# Nanobody variants against a Weeksellaceae C-type lysozyme inhibitor domain

The target is a C-type lysozyme inhibitor domain-containing protein from Weeksellaceae.

Target sequence: MKNCFLVLTLAATLFTACSKPENNNTENAESSLEQEAQILKCENGSTLTAIYFADGDMVAVKIKKDQEKEEKLSARGTNQNGDPFFGNSTYTWELLEDGKAGRLTHKDGSDCIYR

Starting nanobody, numbered sequentially along the chain: QVQLVESGGGLVQAGGSLRLSCAASGRTFGIFLMGWYRQAPGKQRELVAAILNGLELVYGDFVKGRFTISRGNAKNTVYLQMNSLSVEDTAVYYCAARDWNPRLLFYIDARTIDYWGQGTQVTVSS

Folding the sequences together gives this model.
Amino acid sequence: MKNCFLVLTLAATLFTACSKPENNNTENAESSLEQEAQILKCENGSTLTAIYFADGDMVAVKIKKDQEKEEKLSARGTNQNGDPFFGNSTYTWELLEDGKAGRLTHKDGSDCIYR
Amino acid sequence: QVQLVESGGGLVQAGGSLRLSCAASGRTFGIFLMGWYRQAPGKQRELVAAILNGLELVYGDFVKGRFTISRGNAKNTVYLQMNSLSVEDTAVYYCAARDWNPRLLFYIDARTIDYWGQGTQVTVSS
């Protein structure tokens, strides 16, 4: 015995059926319209954000390590292991694991893998 | 060889939205870049959005958060959701793919593309 609402209520719901449960696979389409930074983490607790963008004829990346100033790195081809990488005078950013991770190396030789 | 088949273009009023689809078939393993370029009359083809290395998303500067590229579950389909369209977005939109090539990697110039779709017209009216 379903003690549901009147037929009018059902009719109203049917009328709004055009609005439908919005293709239930709607995954925040609006939030995905923005170019959002990916936040990656190093085992030492450091964080890195990386945003890839078109810079003329090539892709470049803007990185921000922890609270340091944002820096632009330019594509530099591949390293000896065939990994694609980006760089500037301060940092080298090497893409590992098909881009799921990267190694950031400072000009002083220190590095970490960010995931 | 790789074949690219596009759909979803058309006429839309300014402020409106369109969703483009591109399905790749044939030998699709080894593709490094897959995405969208556009060409307005008298202009060169320019990057709209691409997925490189399977994961890195890159957008042309003019997109400014209005467009989103995504892949379908089978990874042989890419979509371009275009929102907040303006008359400056009027162009022929082409699906593009390029095989992995260590000499090209992150180059995005249209002349480095190996495979093109037929193009689909997007017209935004004021």
């Amino acid at each position: 015995m379903k003690n549901c609402f009147l037929v009018l209520t059902l009719a109203a719901t049917l009328f709004t059926a055009c609005s439908k449960p919005e293709n239930n696979n709607t995954e925040n389409a609006e939030s995905s319209l923005e170019q959002e930074a990916q936040i990656l983490k190093c085992e030492n607790g450091s964080t890195l954000t990386a945003i890839y963008f078109a810079d003329g004829d090539m892709v470049a990346v803007k990185i921000k390590k922890d609270q340091e100033k944002e820096e632009k790195l330019s594509a530099r081809g591949t390293n000896q292991n065939g990994d694609p990488f980006f760089g500037n005078s301060t940092y080298t950013w090497e893409l590992l694991e098909d881009g799921k991770a990267g190694r950031l190396t400072h000009k002083d030789g220190s590095d970490c893998i960010y995931r | 060889q790789v074949q690219l088949v596009e759909s979803g273009g058309g006429l839309v009023q300014a402020g409106g939205s369109l969703r483009l689809s591109c399905a790749a078939s044939g030998r699709t393993f080894g593709i490094f870049l897959m995405g969208w370029y556009r060409q307005a009359p008298g202009k060169q083809r320019e990057l709209v959005a691409a997925i490189l290395n399977g994961l890195e998303l890159v957008y042309g500067d003019f997109v400014k958060g209005r467009f989103t590229i995504s892949r379908g579950n089978a990874k042989n389909t890419v979509y371009l959701q275009m929102n907040s369209l303006s008359v400056e977005d009027t162009a022929v939109y082409y699906c593009a793919a390029r095989d992995w090539n260590p000499r090209l990697l992150f180059y995005i110039d249209a002349r480095t593309i190996d495979y093109w779709g037929q193009g689909t017209q997007v017209t935004v009216s004021s």

All structures and binding outcomes described here are computed predictions, and none is an experimental measurement.

Trial 1. The swap is aspartate 109 to tyrosine in the binder's CDR3, where the old side chain sits near the like charge of target Asp57. The modelled interaction gets much weaker, and the starting design remains the parent sequence. The variant has no reliable placement on the target. Removing a repulsion might be expected to help, so the contacts do not explain this result.

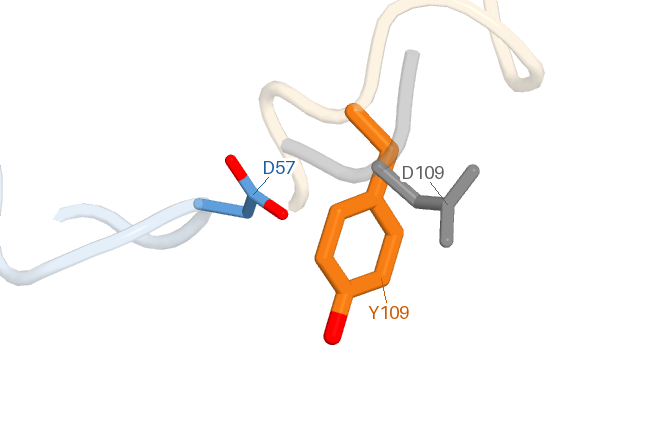
Aspartate 109 to tyrosine, with the old side chain in gray, the new one in orange and target Asp57 in blue. Only one of the repeated predictions is pictured each time, with dashes for its possible hydrogen bonds; the description keeps to bonds found in a majority of the models.

Trial 2. Three swaps come together: glutamate 56 to valine, phenylalanine 106 to tyrosine and isoleucine 108 to tyrosine. Binder Glu56 touches target Tyr52 and Leu95. Phe106 lies among target Val59, Ala75, Pro84, Phe86 and Leu95, and Ile108 meets target Ala54, Asp57 and Met58; their backbones hydrogen-bond to those of Val59 and Asp57, respectively. The modelled interaction weakens sharply, and the swaps are dropped. No dependable binding geometry emerges. The tyrosines may crowd closely fitted sites, but no single swap can be blamed.

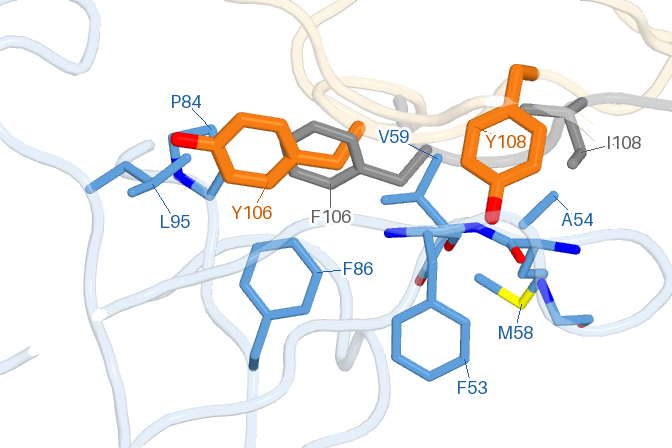
Phenylalanine 106 and isoleucine 108 to tyrosine, laid onto the parent's pose near target Ala54, Met58, Val59 and Phe86.

Trial 3. The swap is valine 58 to alanine, at a CDR2 position resting against target Phe53, Ala54 and Val59. The result is a much weaker modelled interaction, so Val58 stays. The binder can no longer be placed with confidence, perhaps because a lone methyl group is too small to cover these strand residues.

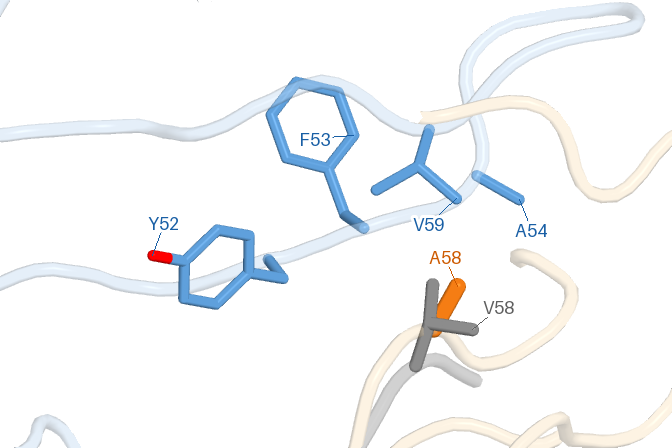
Valine 58 to alanine, laid onto the parent's pose beside target Tyr52, Phe53, Ala54 and Val59.

Trial 4. Glutamate 56 to isoleucine changes the CDR2 residue lying against target Tyr52 and Leu95. The modelled interaction gets much stronger, and this variant becomes the parent sequence. Ile56 keeps only the Tyr52 contact, so the gain probably reflects chemistry more than extra packing. A carboxylate is costly to shield from water beside aromatic and aliphatic groups, whereas isoleucine suits such surroundings.

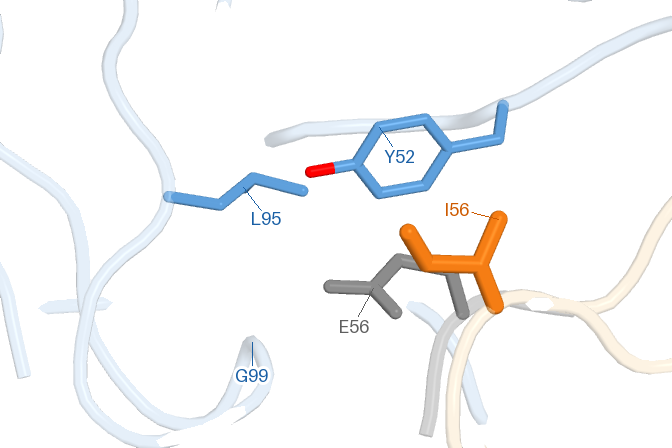
Glutamate 56 to isoleucine, with target Tyr52, Leu95 and Gly99.

Trial 5. This trial combines leucine 55 to tyrosine, isoleucine 56 to phenylalanine and isoleucine 108 to arginine. Leu55 touches target Gly99 and Lys100, Ile56 touches target Tyr52, and Ile108 covers target Ala54, Asp57 and Met58. A far weaker modelled interaction leaves the parent sequence in place. No convincing complex is predicted. All three side chains grow and one gains a charge, so crowding or charge burial could be responsible.

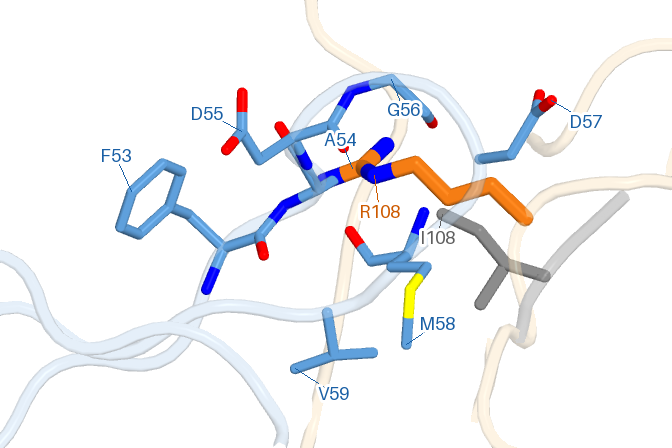
Isoleucine 108 to arginine, laid onto the parent's pose along target Phe53 through Val59.

Trial 6. The swaps are leucine 55 to arginine, arginine 103 to proline and isoleucine 108 to valine. Leu55 rests on target Gly99 and Lys100, Arg103 has no lasting contact, and Ile108 meets target Ala54, Asp57 and Met58. The modelled interaction gets weaker, and none is kept. Arg55 retains both neighbours but brings positive charge close to target Lys100. Val108 keeps its backbone bond yet loses target Ala54, while binder Leu105 leaves target Gly77. Repulsion and reduced packing may both contribute.

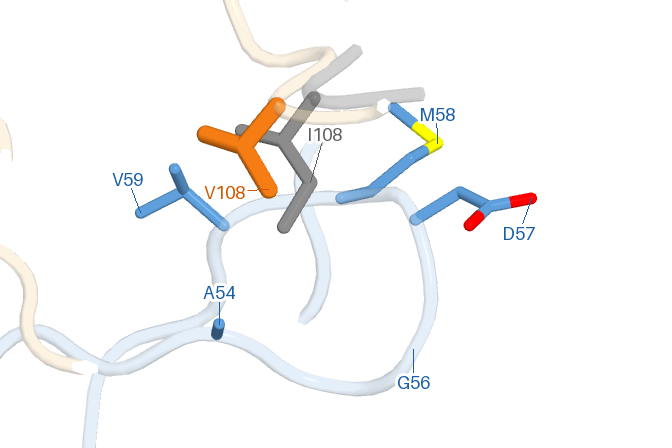
Isoleucine 108 to valine, with target Ala54, Asp57 and Met58.

Trial 7. Tryptophan 100 to tyrosine alters a CDR3 residue with no consistent target contact. The modelled interaction is essentially unchanged, and the parent sequence stands. Tyr100 makes no lasting contact either, which probably explains why either ring serves.

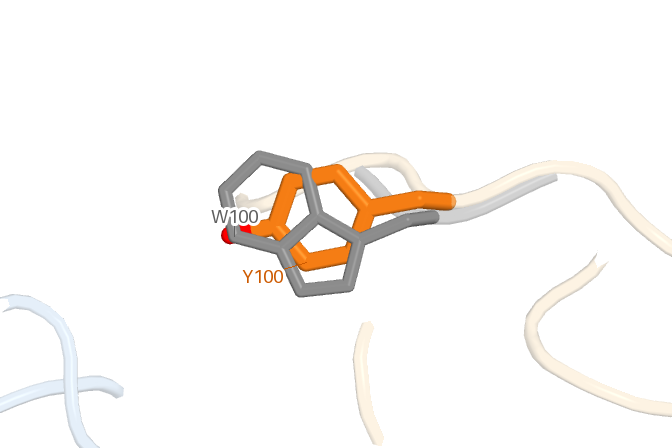
Tryptophan 100 to tyrosine, with no target residue near enough to draw.

Trial 8. The swap is valine 58 to threonine, at the contact with target Phe53, Ala54 and Val59. The modelled interaction becomes much weaker, and valine is retained. Thr58 hydrogen-bonds to the Ala54 backbone and still touches Val59, but it loses Phe53 and the binder moves. Since threonine nearly matches valine in shape, this result and the alanine one suggest that the site needs both bulk and nonpolar character.

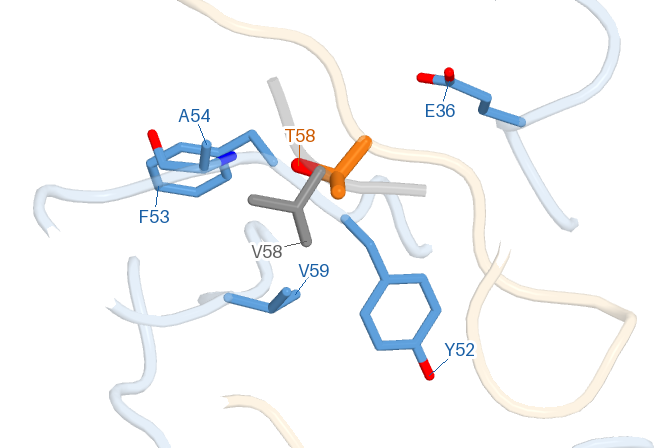
Valine 58 to threonine, with target Tyr52, Phe53, Ala54 and Val59.

Trial 9. Leucine 55 to asparagine comes with leucine 105 to alanine and tyrosine 107 to arginine. On the target, Leu55 touches Gly99 and Lys100, Leu105 touches Gly77 and Thr78, and Tyr107 touches Met58. The modelled interaction stays about level, so the parent sequence is kept. Asn55 hydrogen-bonds to the target Asp98 backbone, Ala105 only grazes Gly77, and Arg107 still meets Met58. Elsewhere, binder Arg111 forms a salt bridge with target Asp57 and Trp100 reaches target Thr78, while Phe106 loses target Ala75. Gains and losses may cancel.

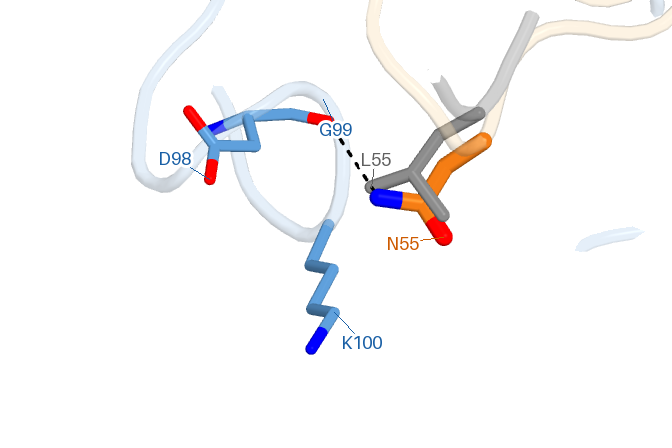
Leucine 55 to asparagine, with target Asp98, Gly99 and Lys100.

Trial 10. The swaps are leucine 57 to isoleucine, tryptophan 100 to tyrosine and tyrosine 107 to asparagine. Leu57 brushes target Glu36 and Tyr52, Trp100 has no stable partner, and Tyr107 lies on target Met58. The modelled interaction gets stronger, and all three enter the parent sequence. In a shifted pose, Ile57 rests on target Gln35, Tyr100 skims target Thr78 and Gly82, and Asn107 keeps Met58. Binder Val58 trades target Ala54 for Tyr52. The tyrosine was neutral alone, which hints at the other swaps or the combination as the cause.

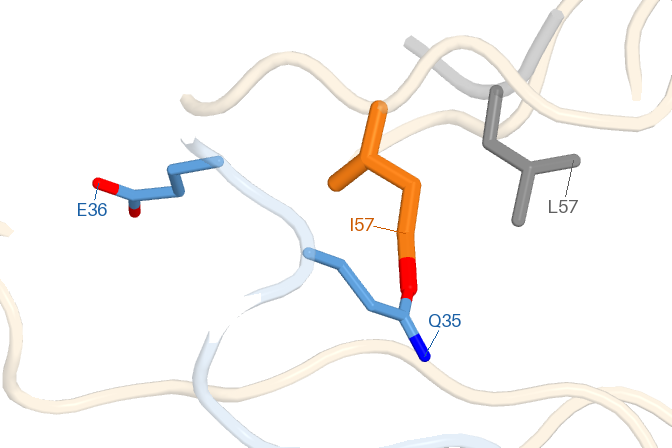
Leucine 57 to isoleucine, with target Gln35 and Glu36.

Trial 11. Leucine 55 to asparagine is now made alone, at a residue that currently touches only target Lys100. A stronger modelled interaction makes this the parent sequence. Asn55 keeps that contact and hydrogen-bonds to the target Asp98 backbone through both its side chain and its own backbone. Binder Ile56 gains target Leu95 and Gly99, and Val58 returns from target Tyr52 to Ala54. The short amide probably suits the exposed loop backbone and helps seat CDR2.

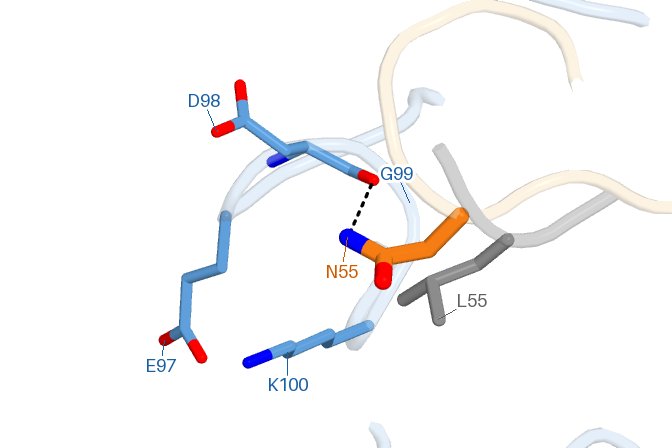
Leucine 55 to asparagine, with target Glu97, Asp98, Gly99 and Lys100.

Trial 12. Phenylalanine 106 to isoleucine replaces the ring lying among target Val59, Ala75, Pro84, Phe86 and Leu95. The modelled interaction gets far weaker, and Phe106 stays. Ile106 holds the backbone bond to Val59 but does not reach Leu95. The binder repositions, with Leu52 leaving target Val59 and Asn55 losing both target Lys100 and its backbone pairing with target Asp98. New contacts form around target Gly82, Pro84 and Phe86, but the ring seems necessary to hold the original arrangement.

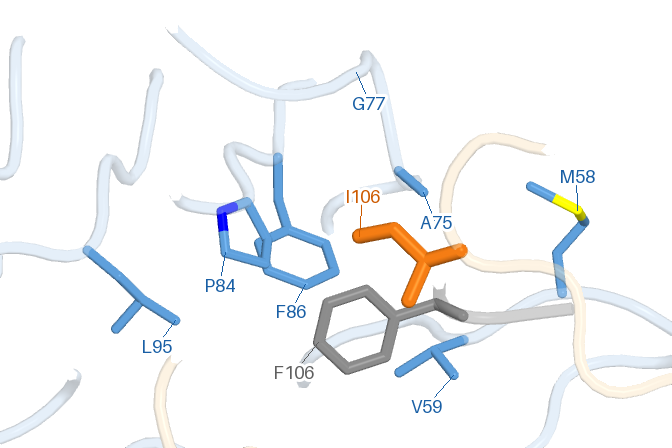
Phenylalanine 106 to isoleucine, with target Val59, Ala75, Pro84, Phe86 and Leu95.

Trial 13. This trial joins leucine 52 to isoleucine, leucine 105 to lysine and aspartate 109 to glutamate. Leu52 touches target Val59, Leu105 lies on target Gly77 and Thr78, and Asp109 sits against target Asp57. The modelled interaction weakens greatly, and the set is dropped. Lys105 and Glu109 keep the old contacts, but Ile52 scarcely reaches Val59. The pose changes, and binder Asn55 loses its backbone pairing with target Asp98. Altered branching at position 52 may unsettle CDR2, though that swap is not isolated.

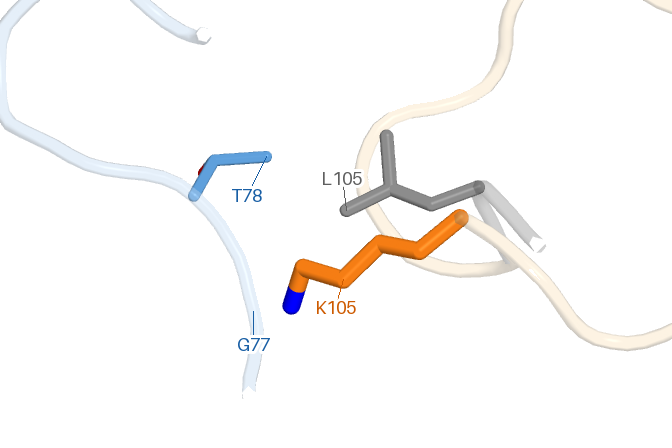
Leucine 105 to lysine, with target Gly77 and Thr78.

Trial 14. The swap is phenylalanine 106 to serine, in the hydrophobic patch around target Val59, Phe86 and Leu95. The modelled interaction is much weaker, leaving the parent sequence as it is. Ser106 contacts only Val59, with the backbone bond intact. The binder shifts, bringing its Phe32 onto target Pro84 and taking Asn55 away from target Lys100. A small polar side chain presumably cannot cover the surface that the ring does.

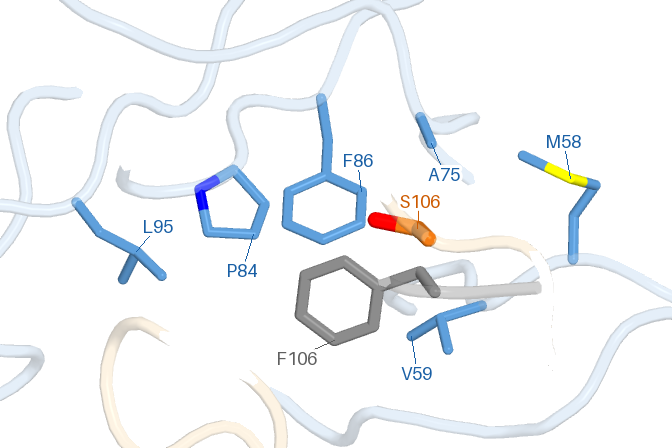
Phenylalanine 106 to serine, with target Val59, Ala75, Pro84, Phe86 and Leu95.

Trial 15. The swaps are leucine 52 to isoleucine, leucine 105 to alanine and isoleucine 108 to leucine. Leu52 meets target Val59, Leu105 meets target Gly77 and Thr78, and Ile108 meets target Ala54, Asp57 and Met58. With a much weaker modelled interaction, none carries forward. Leu108 adds Val59 to its contacts, but Ile52 only brushes that residue and Ala105 loses Thr78. As the binder moves, Ile56 leaves target Leu95 and Gly99. Both variants containing Ile52 fare poorly, which makes it a suspect without proving it the cause.

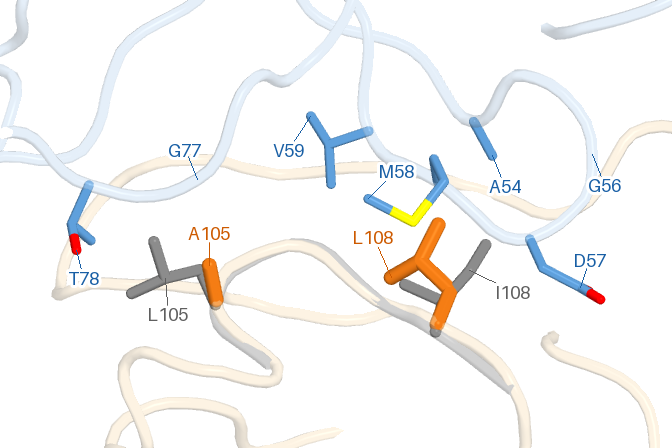
Isoleucine 108 to leucine and leucine 105 to alanine, with the parent laid onto the new pose near target Asp57, Met58, Val59, Gly77 and Thr78.

Trial 16. Phenylalanine 106 to glycine comes with asparagine 107 to tyrosine and isoleucine 108 to valine. Phe106 fills the hydrophobic patch, Asn107 touches target Met58, and Ile108 lies on target Ala54, Asp57 and Met58. The modelled interaction gets much weaker, and the parent sequence holds. Tyr107 touches Asp57 and Met58, but Gly106 and Val108 retain only their backbone bonds, and the pose shifts. Losing the ring is a likely contributor, given the single swaps at position 106.

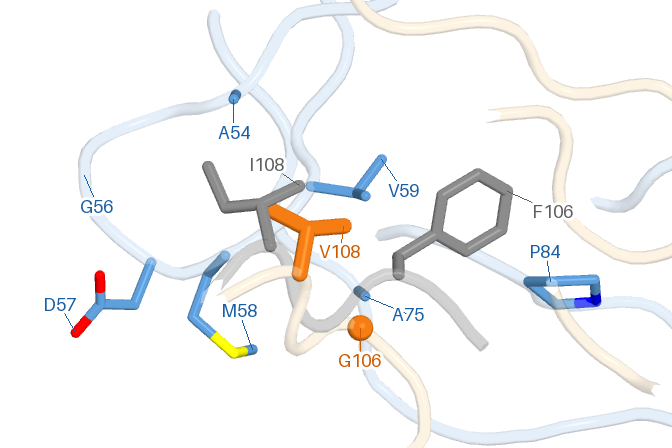
Phenylalanine 106 to glycine and isoleucine 108 to valine, with target Ala54, Asp57, Val59, Ala75 and Pro84.

Trial 17. Glycine 54 to arginine changes a CDR2 residue in glancing contact with target Asp98. The modelled interaction remains about the same, and Gly54 is kept. Arg54 lies against Asp98 and forms a salt bridge with it, while binder Asn55 loses its backbone pairing with the same residue. One polar interaction appears to replace another.

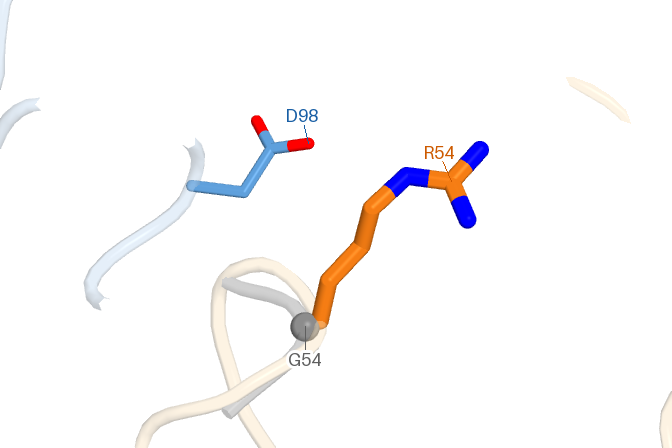
Glycine 54 to arginine, with target Asp98.

The best design is the parent sequence from trial 11, whose modelled interaction is much stronger than that of the start. It carries leucine 55 to asparagine, glutamate 56 to isoleucine, leucine 57 to isoleucine, tryptophan 100 to tyrosine and tyrosine 107 to asparagine.

Final sequence: QVQLVESGGGLVQAGGSLRLSCAASGRTFGIFLMGWYRQAPGKQRELVAAILNGNIIVYGDFVKGRFTISRGNAKNTVYLQMNSLSVEDTAVYYCAARDYNPRLLFNIDARTIDYWGQGTQVTVSS

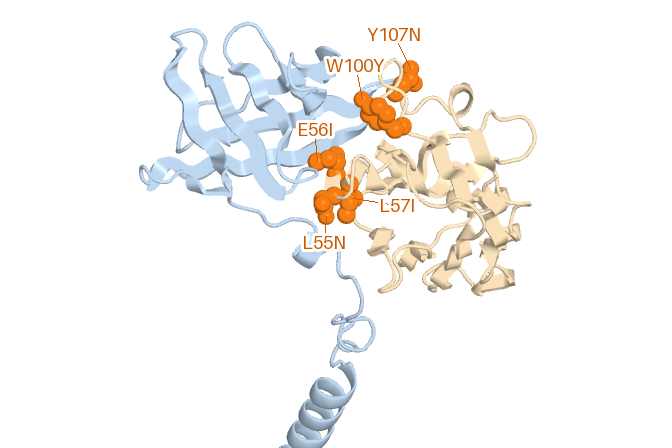
The final complex, with the target in pale blue, the binder in pale orange and side chains that differ from the start as orange spheres.

The predictions favor a binder that covers this target's nonpolar strand surface and pairs with its backbone. In CDR3, they favor Phe106 against target Val59, Ala75, Pro84, Phe86 and Leu95, and Ile108 against target Ala54, Asp57 and Met58, each with a backbone hydrogen bond. In CDR2, they favor a short amide at position 55 for the target Asp98 backbone, isoleucine at 56 beside target Tyr52, and valine at 58 against target Phe53, Ala54 and Val59. Binder Leu52, Leu105 and Ile108 seem worth keeping, although they change only in combinations, while positions 54, 100 and 107 appear more tolerant.

The predictions disfavor a smaller, nonaromatic residue at binder position 106, a smaller or polar one at 58, glutamate at 56 and tyrosine at 109. They also give little reason to add a hydrogen bond or salt bridge at the cost of existing packing or backbone pairing.